Engineer: A phenylalanine, the second of two in a row on a helix, marks an aromatic-rich site on a sigma-70 family RNA polymerase sigma factor from Weissella. The sequence may be just one domain of the protein.

The target is: MNIQAIRKWLTTEWPRLLAMAHYNREYMYLPEPTGENSKFGHKIVSQVFEIFASMPYKQSNAFFLRYVLNLPLRDISAITGLTTKRNQQLLNIALANFGDAFKPIYDFSKQ

The starting nanobody binder is: QVQLQESGGGLVQPGGSLRLSCAASGTKYRSFYMGWYRQAPGKERELVASINILGSAKYAESVEGRFTISRDNVKNTLYLQMNSLKPEDTAMYYCRDEVTGSWGQGTQVTVSS

Folding the sequences together gives this model.
Amino acid sequence: MNIQAIRKWLTTEWPRLLAMAHYNREYMYLPEPTGENSKFGHKIVSQVFEIFASMPYKQSNAFFLRYVLNLPLRDISAITGLTTKRNQQLLNIALANFGDAFKPIYDFSKQ
Amino acid sequence: QVQLQESGGGLVQPGGSLRLSCAASGTKYRSFYMGWYRQAPGKERELVASINILGSAKYAESVEGRFTISRDNVKNTLYLQMNSLKPEDTAMYYCRDEVTGSWGQGTQVTVSS
């Protein structure tokens, strides 16, 4: 599994999809879609959230804090009480599992 | 540091209902992964229900169909609607922020005739 491609997608396409879906970071909710672009964004964002939410909670937490709330690892460590190294390990595990589950939508192994 | 305060516990007859609330404060962000736990005297604390950022809920088998977890993200408040209560539901109920590991003080639920 190409972890570098997954990270690149999470720093490029993922923020665009969150914006298309009108994800509200202040109140942490995904609103009902109102048009074709927001319907598409909502569909993909929901599938990504479901994949990560099915993982052990420490992996889900690390993902949401890092890639949904855009917190740096130092702040994540302060919130979770885990070391920066441990949170990075959890993120790597979560991203690998995400890449396998997301393959029907996008295959990161071809990158 | 998130602070959690439960309320809504009390004494109720079998078959009755209660609604528990957990108000979260003292954090820069909303609590997105929350759970309700309960502990009866002499027993370990057990998960009753949890809810993720998508609003997807999971329930202990013993409460499924009777309890409903929900969340108001604007108020940063977690709820547990408990219907068809049984004597075995008697316990101290705690809310937990699953991200930070923080616990509330607990609220007592007693189901007795």

Analyst: That residue is the target's F64, counting sequentially along each chain, with no antibody numbering scheme. All structures and shifts in binding here are computed, and none has been checked by measurement. The starting binder has no reliable placement on the target.

Engineer: What happens with Y33N, L54F and V99I in the binder?

Analyst: Predicted binding is stronger, and this mutant becomes the best design so far. It now has a defined position. F54, in CDR2, nestles against the target's F49, F52, A53, S60 and F64, a largely nonpolar patch that plausibly suits an aromatic ring. I99, in CDR3, rests on target N61, I79 and T80, while N33, in CDR1, grazes target Y57 and N61. The edits arrive together, so none earns the credit alone.

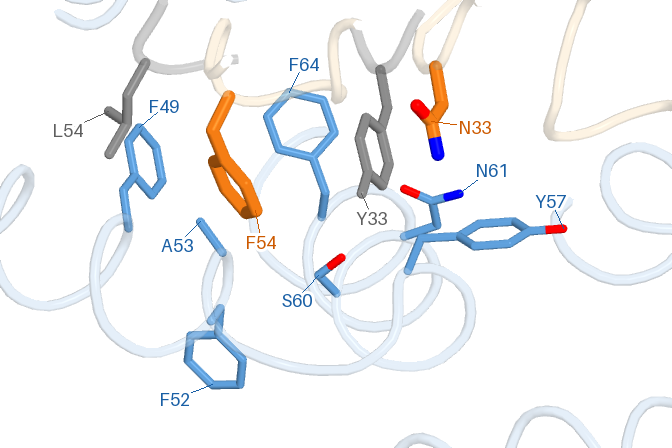
L54F and Y33N near target F49, F52, Y57, N61 and F64, with old side chains gray, new ones orange and target residues blue. Only one of the repeated predictions is pictured each time, with dashes for its possible hydrogen bonds; the discussion ignores those that don't recur across predictions.

Engineer: Keeping those three, what about Y29F and N33D?

Analyst: Predicted binding is about the same, so neither edit is kept. In CDR1, Y29 lies against target I79, and F29 reaches both L71 and I79. D33 turns a glancing contact into a hydrogen bond with target N61. Added contacts need not bring a net gain.

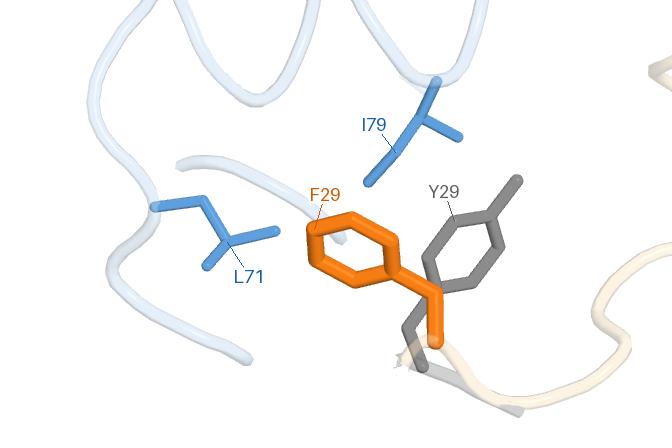
Y29F beside target L71 and I79.

Engineer: And N33S with F54L?

Analyst: Predicted binding is weaker. The mutant cannot be placed reliably, so its new contacts are unknown. Serine shortens a side chain that only brushes the target, while leucine removes the ring from the phenylalanine patch. The latter seems the likelier cost.

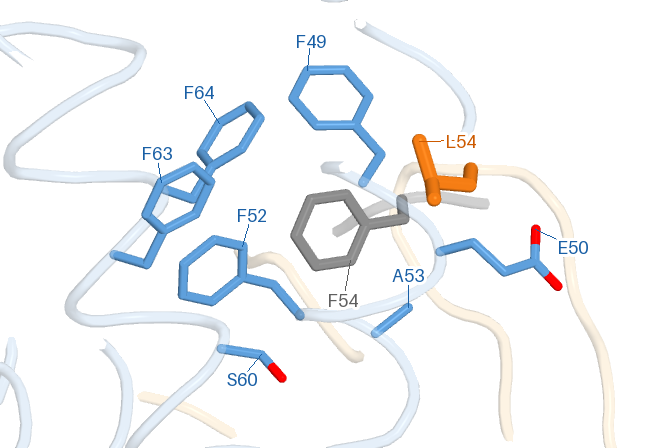
F54L among target F49, F52, F63 and F64.

Engineer: Suppose F54L is paired with Y29F.

Analyst: That gives weaker predicted binding and an uncertain position. Since Y29F is tolerated alongside N33D, suspicion falls on F54L. Leucine is hydrophobic too, but it may not cover the patch as a broad, flat ring does.

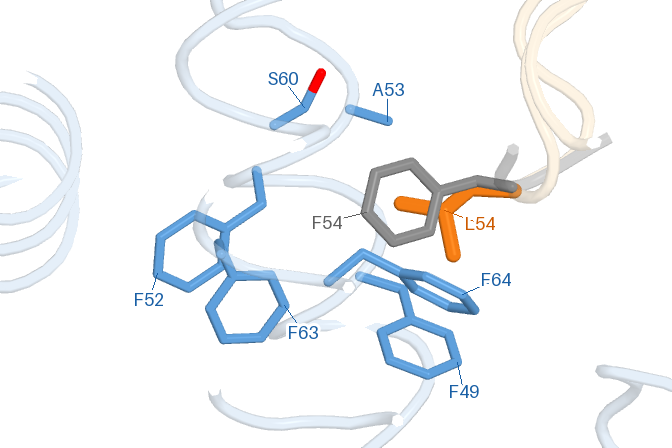
F54L with target F49, F52, A53 and F64.

Engineer: How do S31Y, F54L and E98D fare?

Analyst: The mutant is predicted to bind more weakly. In the best design so far, S31 in CDR1 has no lasting contact, and E98 in CDR3 has a backbone hydrogen bond to target Y57. Aspartate keeps the charge and could in principle keep that bond, but the ring at 54 is gone too, and no dependable arrangement emerges.

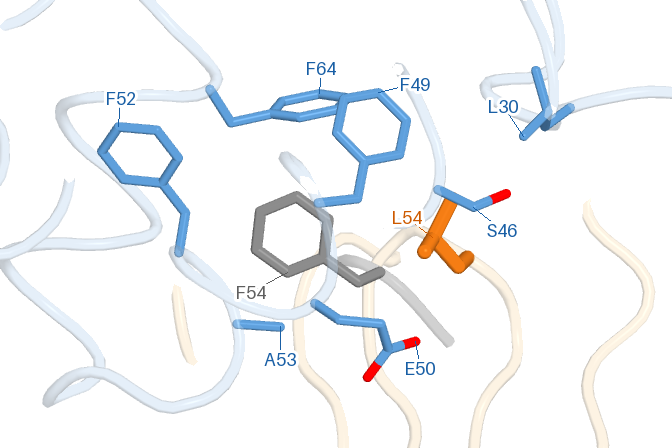
F54L near target F49, E50, F52 and F64.

Engineer: What about Y29F, F54L and E98L?

Analyst: Predicted binding is much weaker. Y29F and F54L without E98L give a smaller drop, so replacing the charged glutamate with a greasy side chain may add a cost. With neither mutant placed convincingly, the contacts cannot say why.

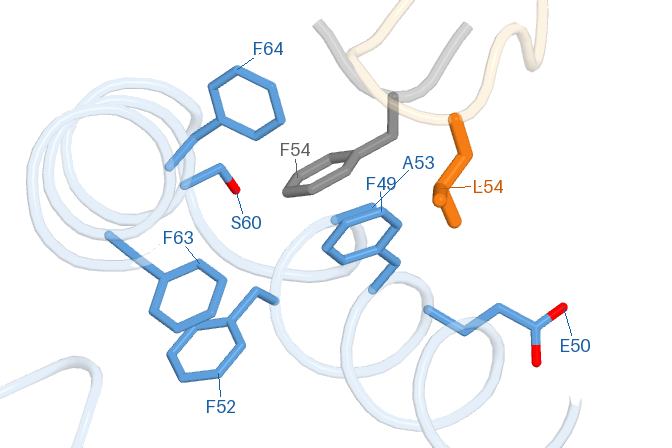
F54L beside target F49, F52, S60 and F63.

Engineer: Take Y29L, F54W and I99V.

Analyst: Binding is predicted to be far weaker, and the position is unresolved. Tryptophan is aromatic but may be too bulky for the space F54 occupies. The other edits shrink both side chains that lean on target I79, so the loss could come from either region.

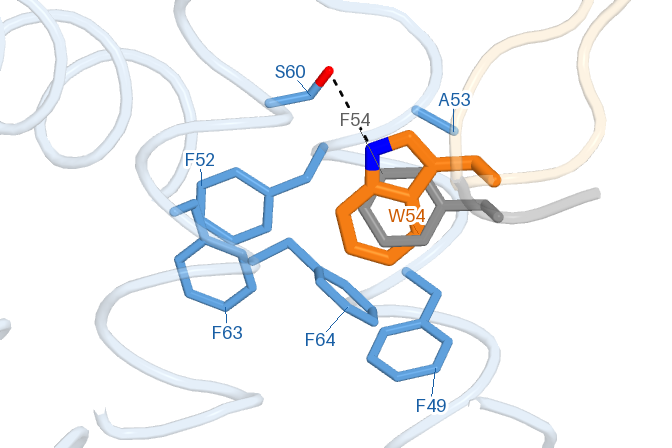
F54W among target F49, F52, F63 and F64.

Engineer: What do R30S and F54L do?

Analyst: They weaken predicted binding. R30, in CDR1, hydrogen-bonds to the backbone of target E26 and lies along M28, both in a loop. Serine probably lacks that reach, so two separate footholds may be lost, though the modelled complex is too uncertain to show it.

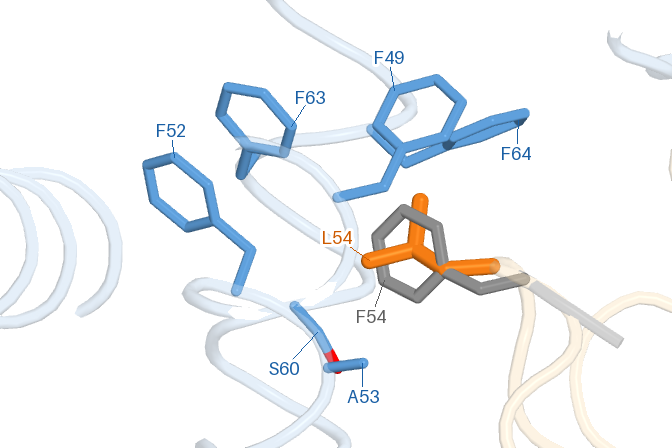
F54L facing target F49, F52, A53 and S60.

Engineer: And N52R together with E98P?

Analyst: Predicted binding comes out weaker, with no trustworthy placement. The binder's N52, in CDR2, just skims target A53, and a long, charged arginine may crowd that spot. Proline restricts the backbone and has no amide hydrogen, which could disturb the bond from binder position 98 to target Y57.

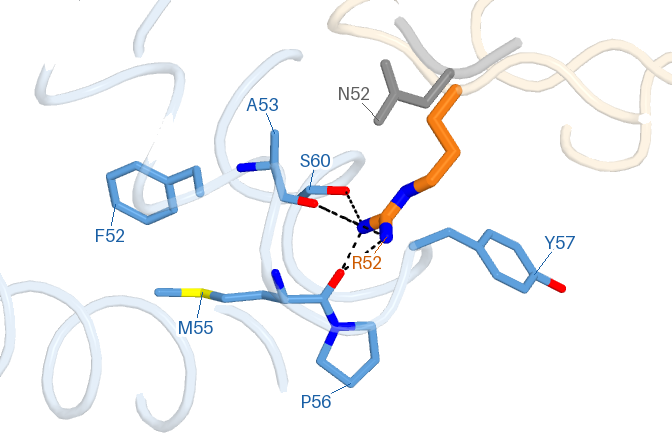
N52R near target F52, A53, P56 and Y57.

Engineer: How about Y29L and F54R?

Analyst: Weaker binding is predicted, and the binder finds no settled position. Leucine removes the ring beside target I79. Arginine would bring a charge into the nonpolar patch around F54, where it would probably find little to compensate for shedding water.

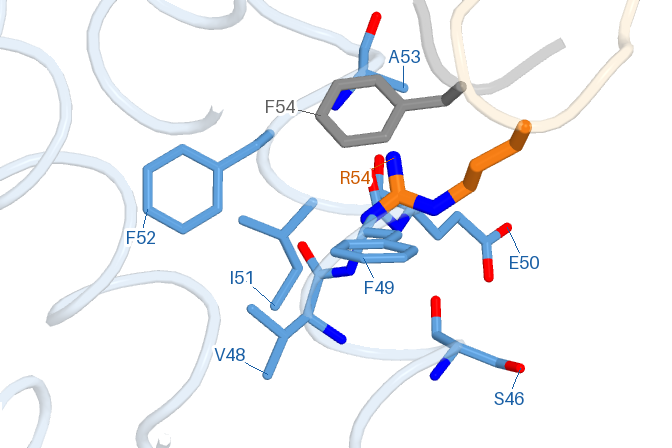
F54R, laid onto the earlier design's pose, near target F49, E50, F52 and A53.

Engineer: What follows from N33Q, F54L and I99V?

Analyst: Predicted binding is far weaker, and the new contacts cannot be read. Besides the loss of the ring, glutamine lengthens the side chain near target Y57 and N61, and valine trims the one against I79 and T80. Either might explain why the drop exceeds that of N33S with F54L.

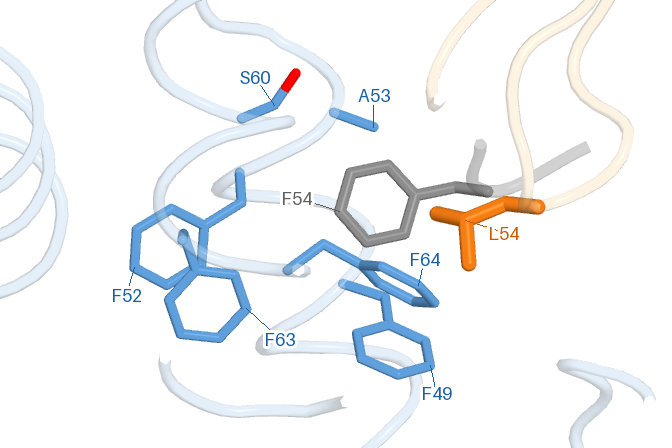
F54L, laid onto the earlier design's pose, with target F49, F52, F63 and F64.

Engineer: Consider K28N, R30W and I53N.

Analyst: This mutant has weaker predicted binding and a doubtful placement. The binder's K28, in CDR1, has no regular partner, but tryptophan at 30 is unlikely to reproduce arginine's bond to the target loop. The binder's I53, in CDR2, sits against target N61 and F64, and polar asparagine may suit that ring less well.

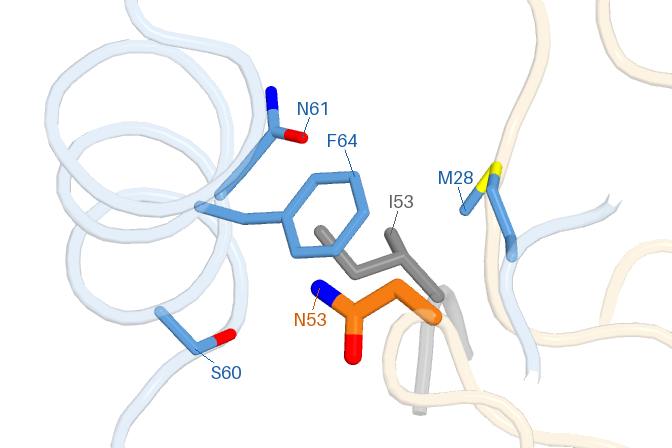
I53N near target M28, S60, N61 and F64.

Engineer: And Y29F with I53H?

Analyst: Predicted binding weakens, and the position is ill-defined. Given the earlier tolerance of Y29F, I53H is the likelier cause. A flat, polar histidine may fit against target N61 and F64 less snugly than a branched hydrocarbon.

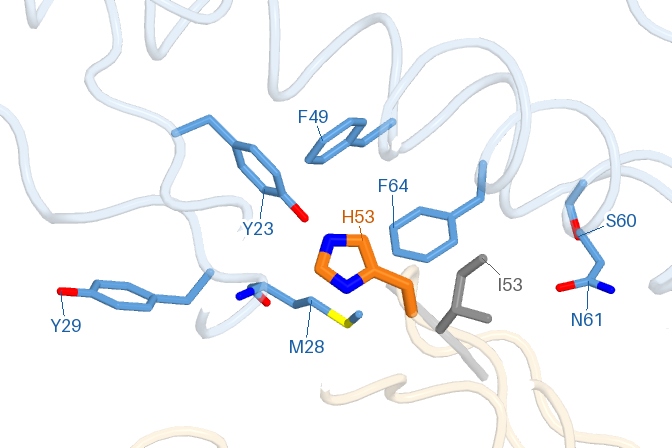
I53H near target M28, F49, N61 and F64.

Engineer: What of Y29Q, N52K and F54Y?

Analyst: The prediction is much weaker binding, without a credible arrangement. Glutamine puts a polar group where the binder meets target I79, and lysine adds length and charge by target A53. Tyrosine keeps the ring at 54, but its hydroxyl may lack room or a partner.

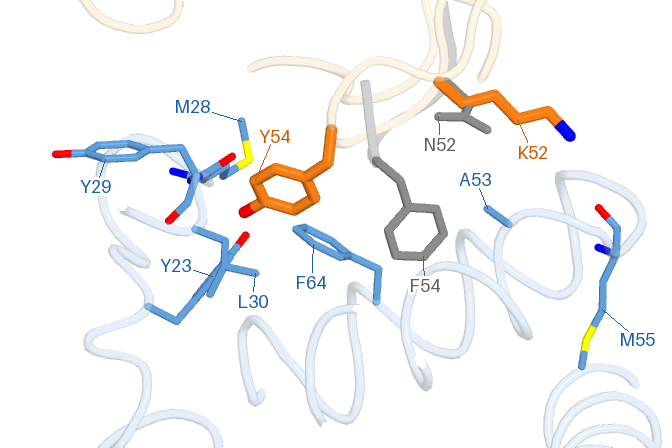
F54Y and N52K, laid onto the earlier design's pose, near target Y23, M28, A53 and F64.

Engineer: Suppose Y29Q and F54Y come with I53L.

Analyst: Predicted binding is far weaker here too, and the placement is unclear. Leucine stays hydrophobic but changes the branching beside target N61 and F64. The two mutants share Y29Q and F54Y, which casts doubt on that pair without separating its members.

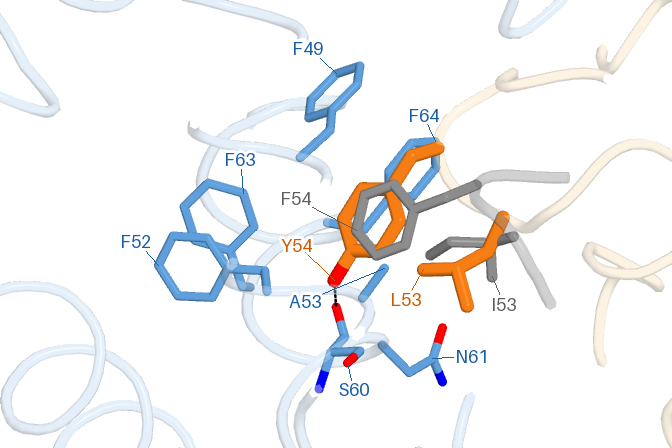
F54Y and I53L with target F49, F52, N61 and F64.

Engineer: How do K28E, R30H and F54E behave?

Analyst: They make predicted binding much weaker and leave the binder's position undetermined. Glutamate at 54 would set a negative charge against the target's phenylalanines, and histidine at 30 may fall short of the target loop. K28E reverses a charge at a position with no stable contact, so its share is unknown.

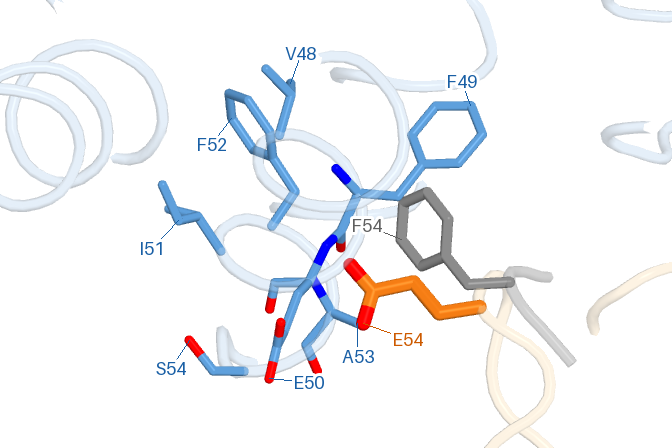
F54E, laid onto the earlier design's pose, near target F49, E50, F52 and A53.

Engineer: What about Y29I, F54L and I99Y?

Analyst: Binding is expected to be weaker. Both side chains meeting target I79 change shape, one losing a ring and the other gaining one, and no clear complex results. F54L alone might account for the drop, so this says little about the other two edits.

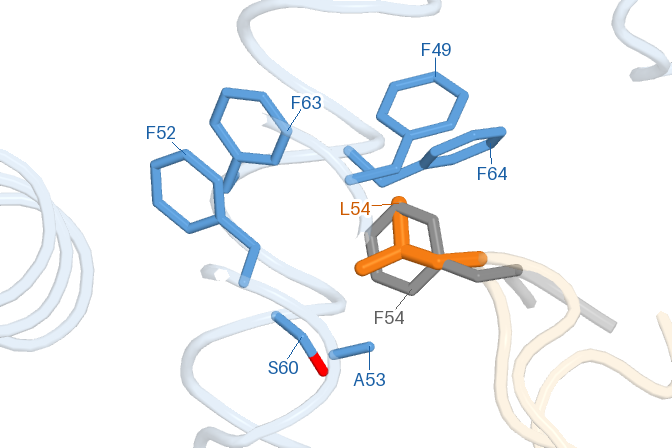
F54L against target F49, F52, S60 and F64.

Engineer: And S31L with A57T?

Analyst: Predicted binding is much stronger, and both edits are carried forward. Neither original residue has a steady contact. L31 now only brushes target M28, and T57, in CDR2, still has no consistent partner, so direct contacts don't explain the gain.

Elsewhere, binder R30 gains a hydrogen bond to the backbone of target R25, and framework V74 settles against target E26. Binder Y29 leaves target I79, I99 leaves T80, and N73 loses its hydrogen bond to the backbone of target Y27. The binder may be seated a little differently, but neither edit can be credited separately.

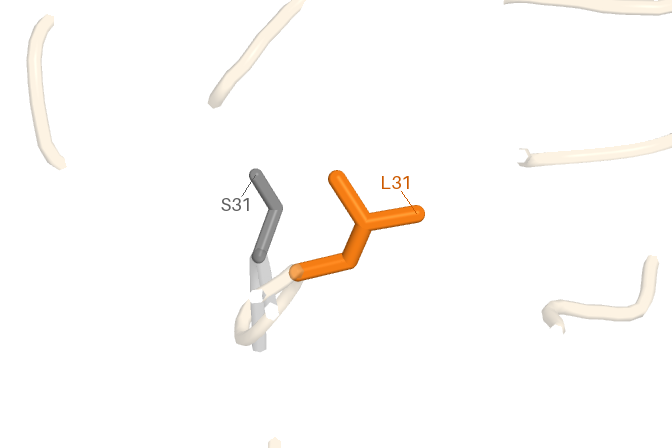
S31L, with no target residue close enough to be drawn.

Engineer: Which design is best overall?

Analyst: That last mutant, carrying S31L, Y33N, L54F, A57T and V99I. Its predicted binding is far stronger than the start's, though the modelled interface is only moderately certain.

Its sequence is: QVQLQESGGGLVQPGGSLRLSCAASGTKYRLFNMGWYRQAPGKERELVASINIFGSTKYAESVEGRFTISRDNVKNTLYLQMNSLKPEDTAMYYCRDEITGSWGQGTQVTVSS

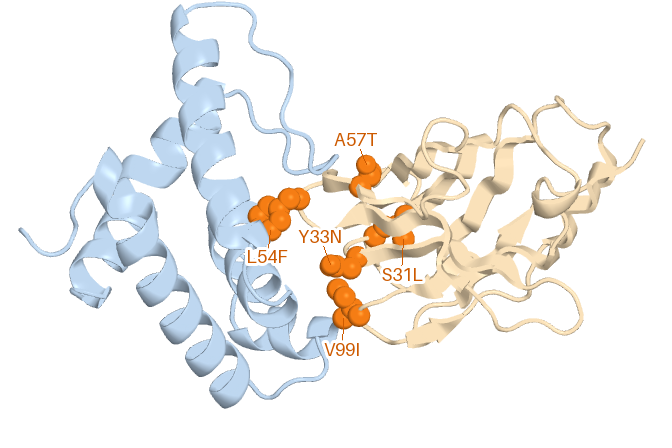
The whole final complex, with the target pale blue, the binder pale orange and side chains that differ from the start as orange spheres.

Engineer: So what does this target want from a binder?

Analyst: The predictions favor a nonpolar core against its helices. Binder F54 meets target F49, F52, A53, S60, F63 and F64, and beside it binder I53 meets N61, F64 and L65. Phenylalanine and isoleucine are the preferred side chains there. Binder F32, never edited, extends that surface across target M28, L65, L69 and I79.

Around the core, the predictions favor a compact polar residue at binder position 33, where asparagine hydrogen-bonds to target N61, and the long arginine at 30, which reaches the backbone of target R25. Framework N73 and V74 both rest on target Y27, and V74 also on E26. L31 with T57 is worth keeping as a pair, as is I99, although their individual roles are unresolved.

Above all, avoid replacing F54: every mutant with leucine, tryptophan, tyrosine, arginine or glutamate there has weaker predicted binding, though always alongside other edits. With the same caveat, the predictions discourage polar residues at binder position 53, losing arginine at 30, long positive side chains at 52, and leucine or proline at 98.